The target is a DUF2158 domain-containing protein. Its binding site lies mostly on beta strands, together with a short loop, and the binder is a nanobody of 124 residues.

Target sequence: MSFEPGDTVQLKSGGPLMTVEQVGKAAMTGEDTVWCVWFEKVGSRQARQEATFRPTSLEKSSPSYGGSFSVSRA

Starting nanobody: QVQLVESGGGLVQAGGSLRLSCAASRYLSSRYVSAWFRRAPGKEREFVAAINWSGSRTYYADSVKGRFTISRDHAKNTVSLQMNSLRPEDTAVYYCAIAETPHDVVPQDGLKYWGQGTRVTVSA

The two are predicted to dock like this:
């Protein structure tokens, strides 16, 4: 399928929600590739994670807002 | 602006060796991946080898794996390609390229700076 920078995605097998940073062909392989970024909690901090995937390994996914609520600020 | 200059090309007999070098005209302010590509007459440019900024990760096309070695020298701001056991099908113009990125895997369109190329001819 086609992905675009800014899409939210997950591995079809499960895993963290990720943001697509870039889509294109990898220089090393010539294969269609999706560059993803996400954050993982490490103690009280967030650690930036990055990885690349074949498009066939990914599906579009919706972010979950269930654990975060900020209506009282606005 | 960065200019890349390749050197070390030439004519060599099959089974021989050549060492290509790529020098950058100035230091870049960010990390970058360096790569070698080649273009044989009448063919599309193809990936040969790449090395990440630290030198800890290297990548090779299957056709050259075990015969070619990419390395970098931060002090001289150069990247080299040692080519051993050369074959006539290795005949091509070899291009050095770089992408400014913290990533180890780069998109093809992320290779922003390219050299003019150095010709390698391998005779039977």
């Amino acid at each position: 399928m086609s992905f675009e920078p800014g899409d939210t995605v997950q591995l079809k097998s499960g895993g963290p929600l990720m943001t697509v940073e870039q889509v294109g062909k990898a220089a090393m392989t010539g294969e269609d590739t999706v560059w993803c970024v996400w954050f993982e909690k490490v103690g009280s901090r967030q650690a930036r994670q990055e990885a690349t995937f074949r498009p066939t390994s990914l599906e579009k996914s919706s972010p979950s807002y269930g654990g975060s609520f900020s209506v009282s600020r606005a | 602006q960065v200019q890349l200059v390749e050197s070390g090309g030439g004519l060599v007999q099959a089974g021989g060796s050549l060492r290509l070098s790529c020098a950058a005209s100035r230091y870049l302010s960010s990390r970058y991946v360096s790569a070698w590509f080649r273009r044989a007459p009448g063919k599309e440019r193809e990936f040969v080898a790449a090395i990440n900024w630290s030198g800890s990760r290297t990548y090779y096309a299957d056709s050259v794996k075990g015969r070619f070695t990419i390395s970098r020298d931060h002090a001289k701001n150069t990247v080299s390609l040692q080519m051993n056991s050369l074959r006539p099908e290795d005949t091509a113009v070899y291009y050095c390229a770089i992408a400014e990125t913290p990533h180890d895997v780069v998109p093809q369109d992320g290779l922003k700076y390219w050299g003019q190329g150095t010709r390698v001819t391998v005779s039977a």

Residues are numbered sequentially along each chain, not by an antibody scheme. The target's loop presents Ala27 and Met28 to the nanobody's framework and binding loops. Beside it, the strands display Trp35 among polar neighbours such as Glu21, Gln22, Glu50 and Thr52, which face the third binding loop, CDR3. All structures here are computed rather than measured, so read every effect on binding as a prediction.

Q: Before Y59M goes on the order sheet, is it predicted to hurt binding?

A: Yes, predicted binding suffers. The binder's Tyr59, in CDR2, rests against target Met28, whereas the methionine variant has no reliably modelled complex. Aromatic rings pair well with methionine's sulfur-containing side chain, and a flexible chain may be a poor substitute for that flat surface. Tyr59 stays.

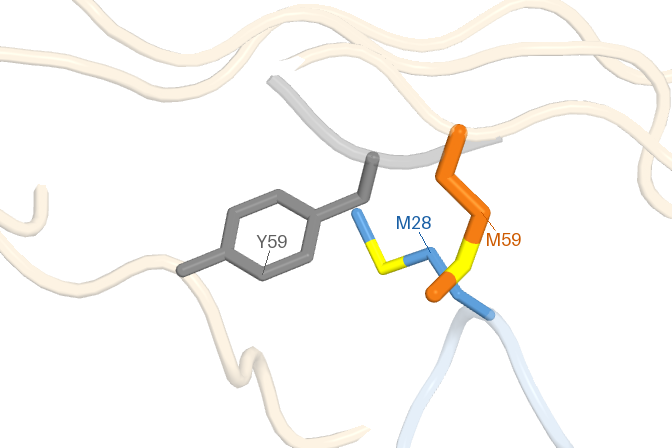
Y59M is shown beside target Met28, with the old side chain in gray, the new one in orange and the target in blue. Dashes in these pictures mark polar contacts in a single prediction; some don't hold up in repeat predictions, and the text doesn't count them.

Q: After V106W and P107R, how well does this nanobody bind?

A: Probably far less well than before. In CDR3, Val106 makes a backbone-to-backbone hydrogen bond with target Ala27 and touches Met28, while Pro107 lies against target Gln22 and Trp35. The variant cannot be placed with confidence. Bulky replacements may crowd this close approach, though the round cannot separate their effects. Neither is kept.

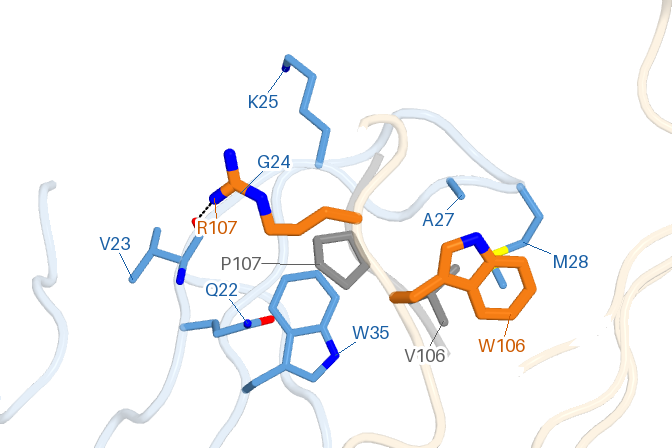
V106W and P107R appear with target Gln22, Ala27, Met28 and Trp35.

Q: Would L111V be expected to strengthen the binder's grip?

A: No, it weakens the predicted grip. Leu111 in CDR3 only grazes target Ala27, and with valine no convincing binding arrangement emerges. Shortening a side chain that hardly reaches the target may leave a gap. The starting design remains the running best.

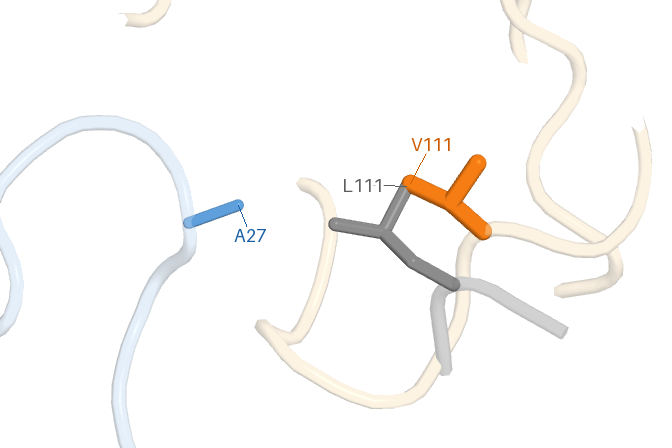
L111V is shown next to target Ala27.

Q: Is the variant with P107I and Q108Y a predicted improvement over the running best?

A: No, it is a large step backward in predicted binding. Next to Pro107, the binder's Gln108 lies against target Lys25 and Ala27, and its backbone hydrogen-bonds to that of Lys25. The variant's placement is too uncertain to assign new contacts. Either mutation might disturb the loop shape that lines up these backbones, and both are dropped.

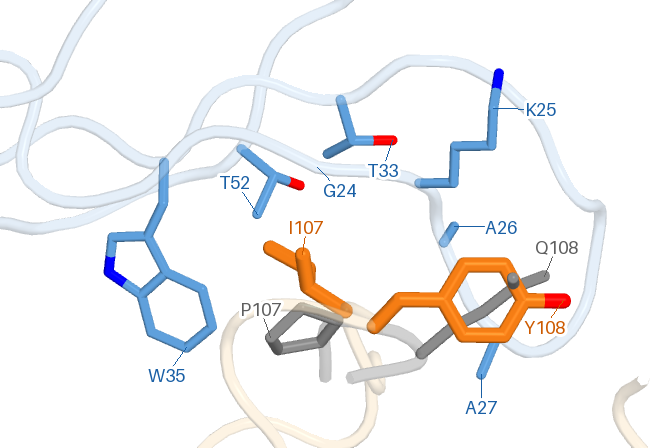
P107I and Q108Y appear with target Lys25, Ala27 and Trp35.

Q: Does P107V raise predicted binding?

A: It doesn't; it lowers it sharply, and no dependable model of the complex remains. This round isolates the binder's Pro107. Valine is similar in size and also nonpolar, but it lacks the ring that restrains proline's backbone. That restraint plausibly holds CDR3 against target Gln22 and Trp35. The proline stays.

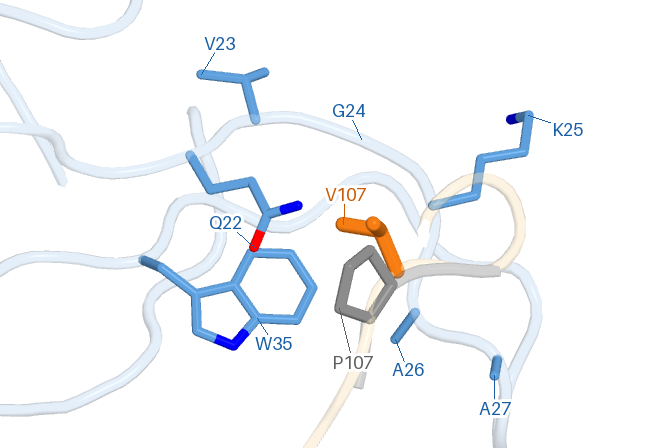
P107V is shown with target Gln22 through Ala27 and Trp35.

Q: Is the P107W variant predicted to be a poorer binder than the running best?

A: Yes, a much poorer one in the prediction. A tryptophan might seem a natural partner for target Trp35, but the variant finds no clear seat on the target. Since a small and a large hydrophobic replacement both fare badly, proline's shape probably matters more than nonpolar surface alone. The mutation is set aside.

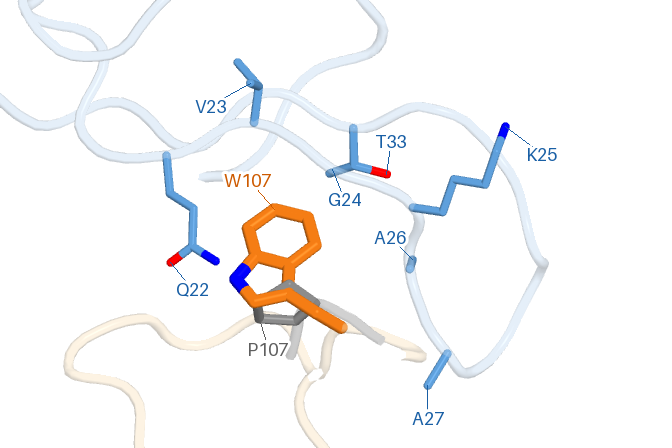
P107W is shown with target Gln22 through Ala27 and Thr33.

Q: Before L111F is ordered, should we expect it to hurt binding?

A: No, it is actually predicted to help. Where the binder's Leu111 only brushes target Ala27, Phe111 sits against it. Alanine offers just a methyl group, so its partner has to come close, and the longer reach of the ring seems to close the gap. This also fits the loss with the shorter valine. The L111F variant becomes the running best.

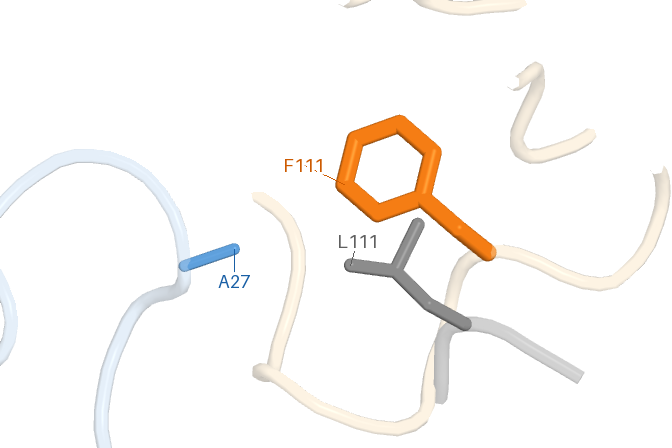
L111F is shown next to target Ala27.

Q: After Y59L and V105Y, how well does the nanobody bind?

A: Probably much less well than before. Tyr59 covers target Met28, while Val105 in CDR3 touches target Ala26 and hydrogen-bonds through its backbone to Trp35. The variant yields no trustworthy complex. Losing the ring at 59, crowding the backbone at 105, or both could be responsible. Neither mutation is carried forward.

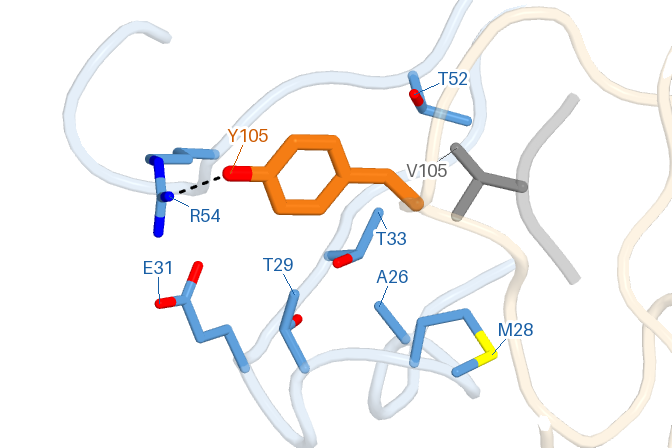
V105Y appears with target Ala26, Met28, Thr33 and Thr52.

Q: Would P107L with F111W strengthen the modelled grip?

A: No, the modelled grip weakens greatly. The binder's Pro107 and Phe111 meet target Gln22, Trp35 and Ala27 between them, and where their replacements would sit is unresolved. Earlier rounds suggest that losing the proline is enough to explain this, so little can be said about tryptophan at 111. The running best is unchanged.

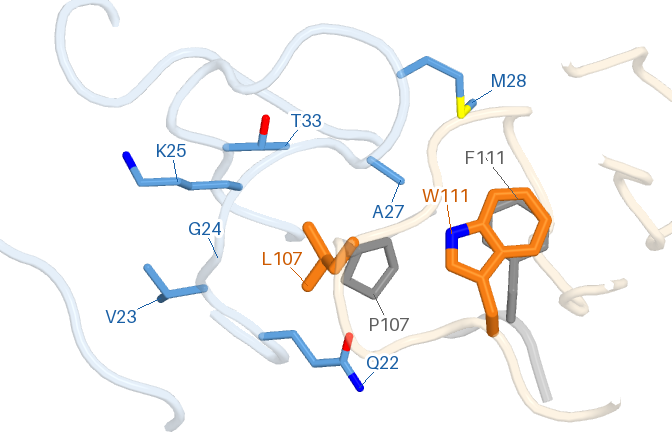
P107L and F111W appear with target Gln22, Lys25, Ala27 and Met28.

Q: Is the variant with Y59W and H103N expected to improve on the running best?

A: Yes, it is a predicted improvement. Trp59 keeps the contact with target Met28, using a broader ring. In CDR3, His103 lies against target Trp35 and Glu50 and hydrogen-bonds to the latter, whereas Asn103 bonds to Thr52.

Elsewhere, binder Val33 gains contact with target Met28 and binder Val105 with target Trp35 and Thr52, while Gln108 loses its backbone bond to target Lys25. The benefit may come from this resettling as a whole, and neither mutation can take sole credit. Both join the running best.

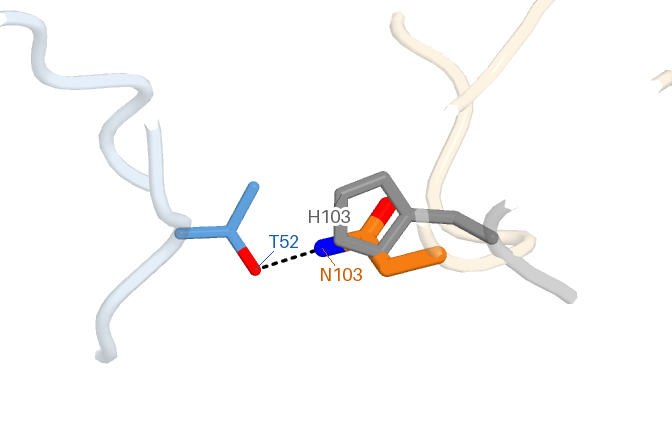
H103N is shown near target Thr52, with the old binder laid onto the new pose.

Q: Do N103Y and D104N together raise predicted binding?

A: They do. Asn103 offers a hydrogen bond to target Thr52, but Tyr103 spreads across the target's strands, touching Trp35, Cys36, Glu50, Ala51 and Thr52. It also hydrogen-bonds to Glu21 and the backbone of Cys36. A ring with a polar tip appears well suited to this mixed surface.

Binder position 104 only skims target Met28 before and after, although removing its negative charge could matter. Binder Gln108 regains its bond to target Lys25 and framework Phe47 meets target Ala27, while binder Val33 eases off Met28 and binder Asp109 loses a hydrogen bond to target Gln22. Both mutations are carried forward, their separate shares unknown.

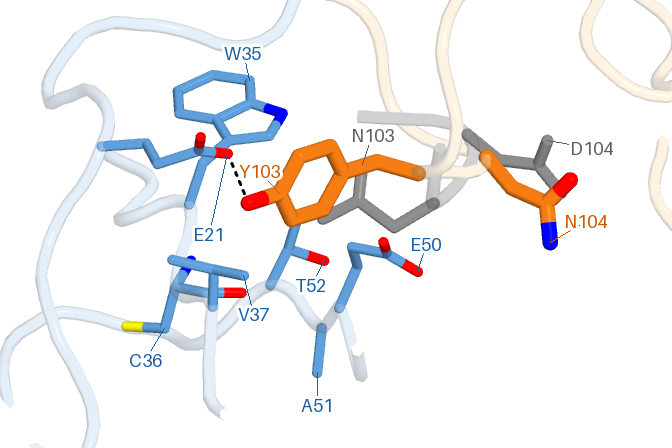
N103Y and D104N appear with target Glu21, Trp35, Cys36, Glu50 and Thr52, with the old binder laid onto the new pose.

Q: Is the P107E variant expected to be a poorer binder than the running best?

A: Yes, it is predicted to be far poorer, and its position on the target is uncertain. Glutamate puts a flexible, charged side chain where the binder's proline fits against target Gln22 and Trp35. Burying a charge may add to the cost, but the missing ring is what every replacement here shares. Pro107 is retained.

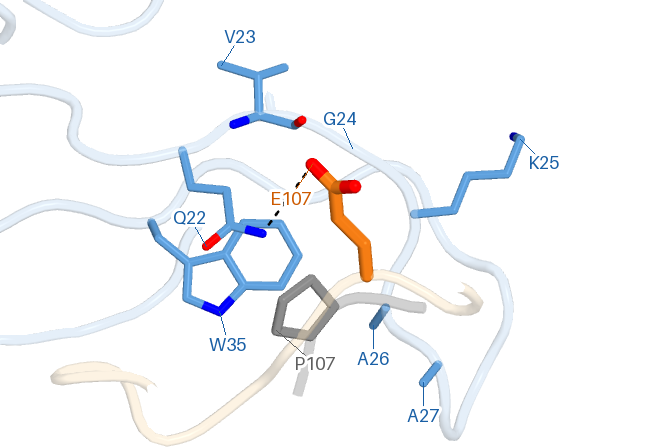
P107E is shown with target Gln22 through Ala27 and Trp35.

Q: Before W59G and Y103F go on the order sheet, are they predicted to hurt binding?

A: Yes, predicted binding suffers badly, with no credible complex to inspect. Glycine removes the side chain that covers target Met28, and phenylalanine lacks the hydroxyl that lets Tyr103 bond to target Glu21 and Cys36. Either loss could matter, so this round does not establish the hydroxyl's worth. Both mutations are discarded.

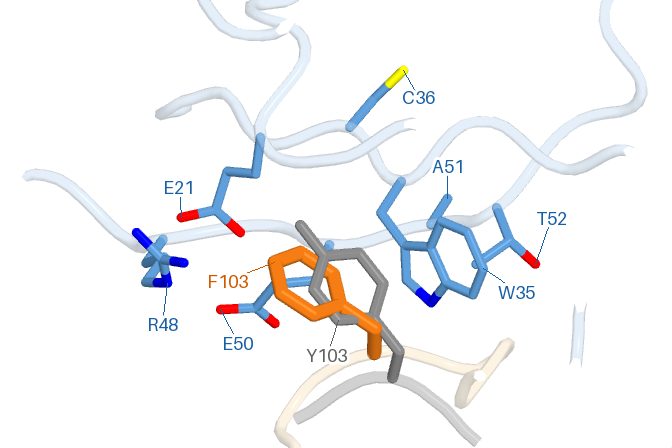
Y103F appears with target Glu21, Trp35, Cys36 and Glu50, with the variant laid onto the earlier design's pose.

Q: After P107L and Q108Y, how well does this design bind?

A: Probably far less well than before. The original binder pair lies along target Gln22, Lys25, Ala27 and Trp35, and the new pair cannot be located reliably. Loss of the proline is again a likely cause. Because Q108Y comes with a proline replacement both here and earlier, its own effect is unclear. The running best stands.

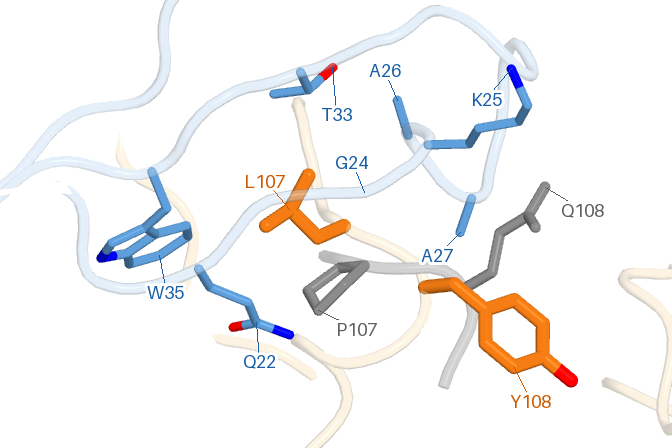
P107L and Q108Y appear with target Gln22, Lys25, Ala27 and Trp35.

Q: Would V33L be expected to tighten the binder's hold?

A: No, the predicted hold is much weaker. This CDR1 position makes only glancing contact with target Met28, whether it is valine or leucine. Binder Val105 gains contact with Met28, and Tyr103 no longer rests on target Cys36. These small shifts do not explain so large a drop. Val33 stays.

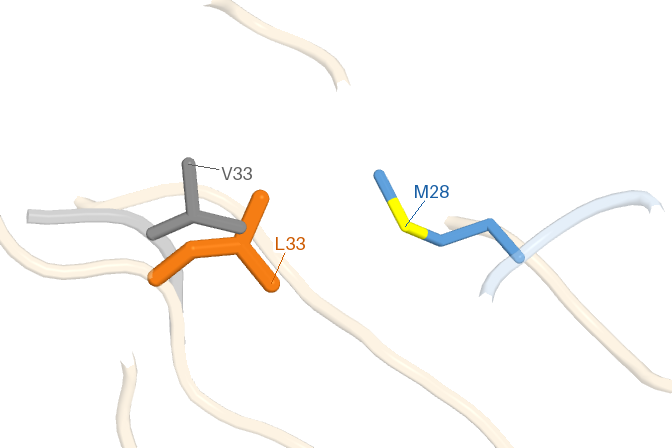
V33L is shown near target Met28.

Q: Is the variant with W59F and Y103R a predicted improvement over the running best?

A: No, it is a step backward in predicted binding. Phe59 still lies against target Met28. Arg103 forms a salt bridge with target Glu21, hydrogen-bonds to Gln22 and touches Trp35, but it gives up tyrosine's wider coverage, and binder Pro102 loses contact with target Glu50. Pairing charges apparently does not make up for the lost packing. Neither mutation is adopted.

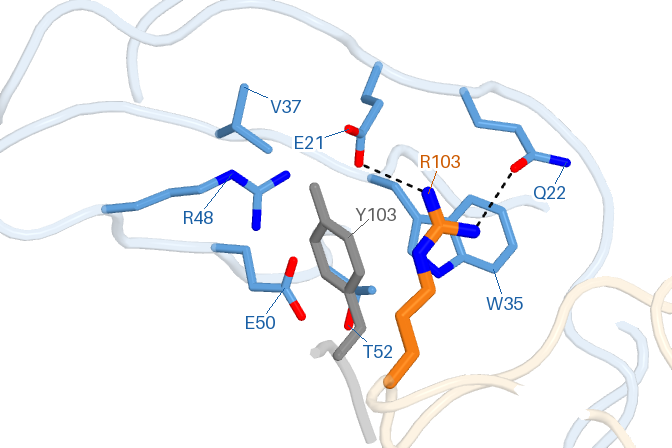
Y103R appears with target Glu21, Gln22, Trp35 and Glu50.

Q: Does Y103R alone raise predicted binding?

A: It doesn't; it lowers it steeply. Arg103 now lies against target Glu50 and forms a salt bridge with it, leaving tyrosine's other partners behind. Binder Pro102 again parts from Glu50, while Asp109 gains a hydrogen bond to target Gln22. The milder loss in the previous round suggests that phenylalanine at 59 suits the arginine variant better than tryptophan does. Tyr103 stays.

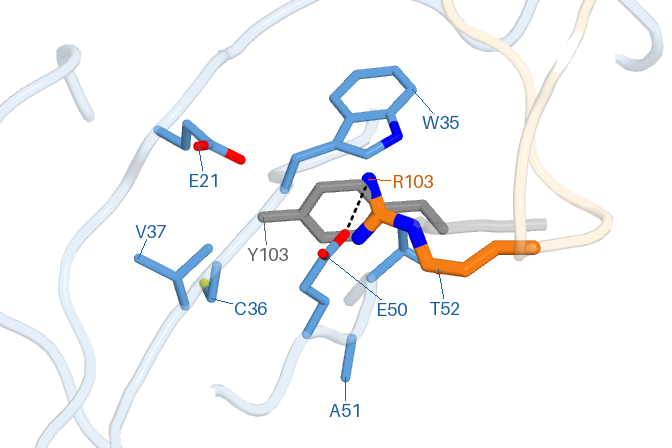
Y103R is shown with target Glu21, Trp35, Cys36, Glu50 and Thr52.

Q: Is the Y103L variant predicted to be a poorer binder than the running best?

A: Yes, its computed binding is far poorer. Leu103 touches only target Glu50 and makes none of tyrosine's hydrogen bonds. Binder Val33 and Asp109 pick up target Met28 and Gln22 respectively, while Phe47 loses target Ala27. Hydrophobic character alone seems insufficient at 103, and the mutation is not kept.

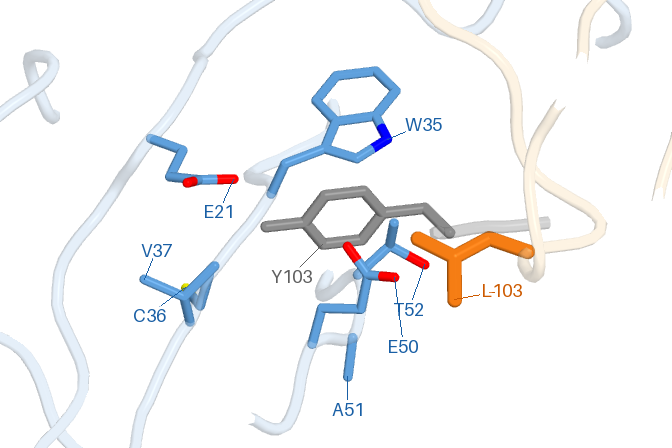
Y103L is shown with target Glu21, Trp35, Cys36, Glu50 and Thr52.

The best design overall carries Y59W, H103Y, D104N and L111F. It is predicted to bind far better than the starting nanobody, and its interface is modelled with moderate confidence.

Final nanobody: QVQLVESGGGLVQAGGSLRLSCAASRYLSSRYVSAWFRRAPGKEREFVAAINWSGSRTWYADSVKGRFTISRDHAKNTVSLQMNSLRPEDTAVYYCAIAETPYNVVPQDGFKYWGQGTRVTVSA

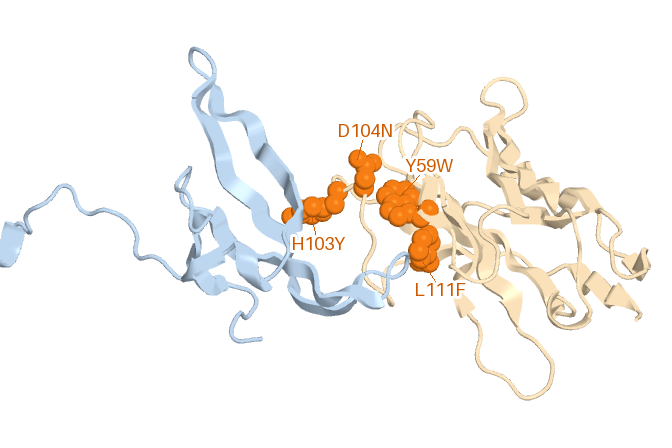
The whole final complex shows the target in pale blue and the binder in pale orange, with side chains that differ from the start as orange spheres.

Against the target's Ala27 and Met28 loop, the predictions favor aromatic cover: the binder's Phe47, a ring at 59, and Phe111 with enough reach to meet the alanine. Over the strands they favor tyrosine at binder position 103, whose ring lies against target Trp35 and Glu50 while its hydroxyl can reach Glu21 and the Cys36 backbone.

Between these patches, binder residues 105 to 108 supply backbone hydrogen bonds to target Trp35, Ala27 and Lys25, with Pro107 apparently setting the loop's shape. The predictions argue against replacing that proline, giving up the ring at 59, shortening 111, enlarging Val33 to leucine, or trading Tyr103 for arginine or leucine. Bulky residues at 105, 106 and 108 also call for caution, though that evidence comes only from paired mutations.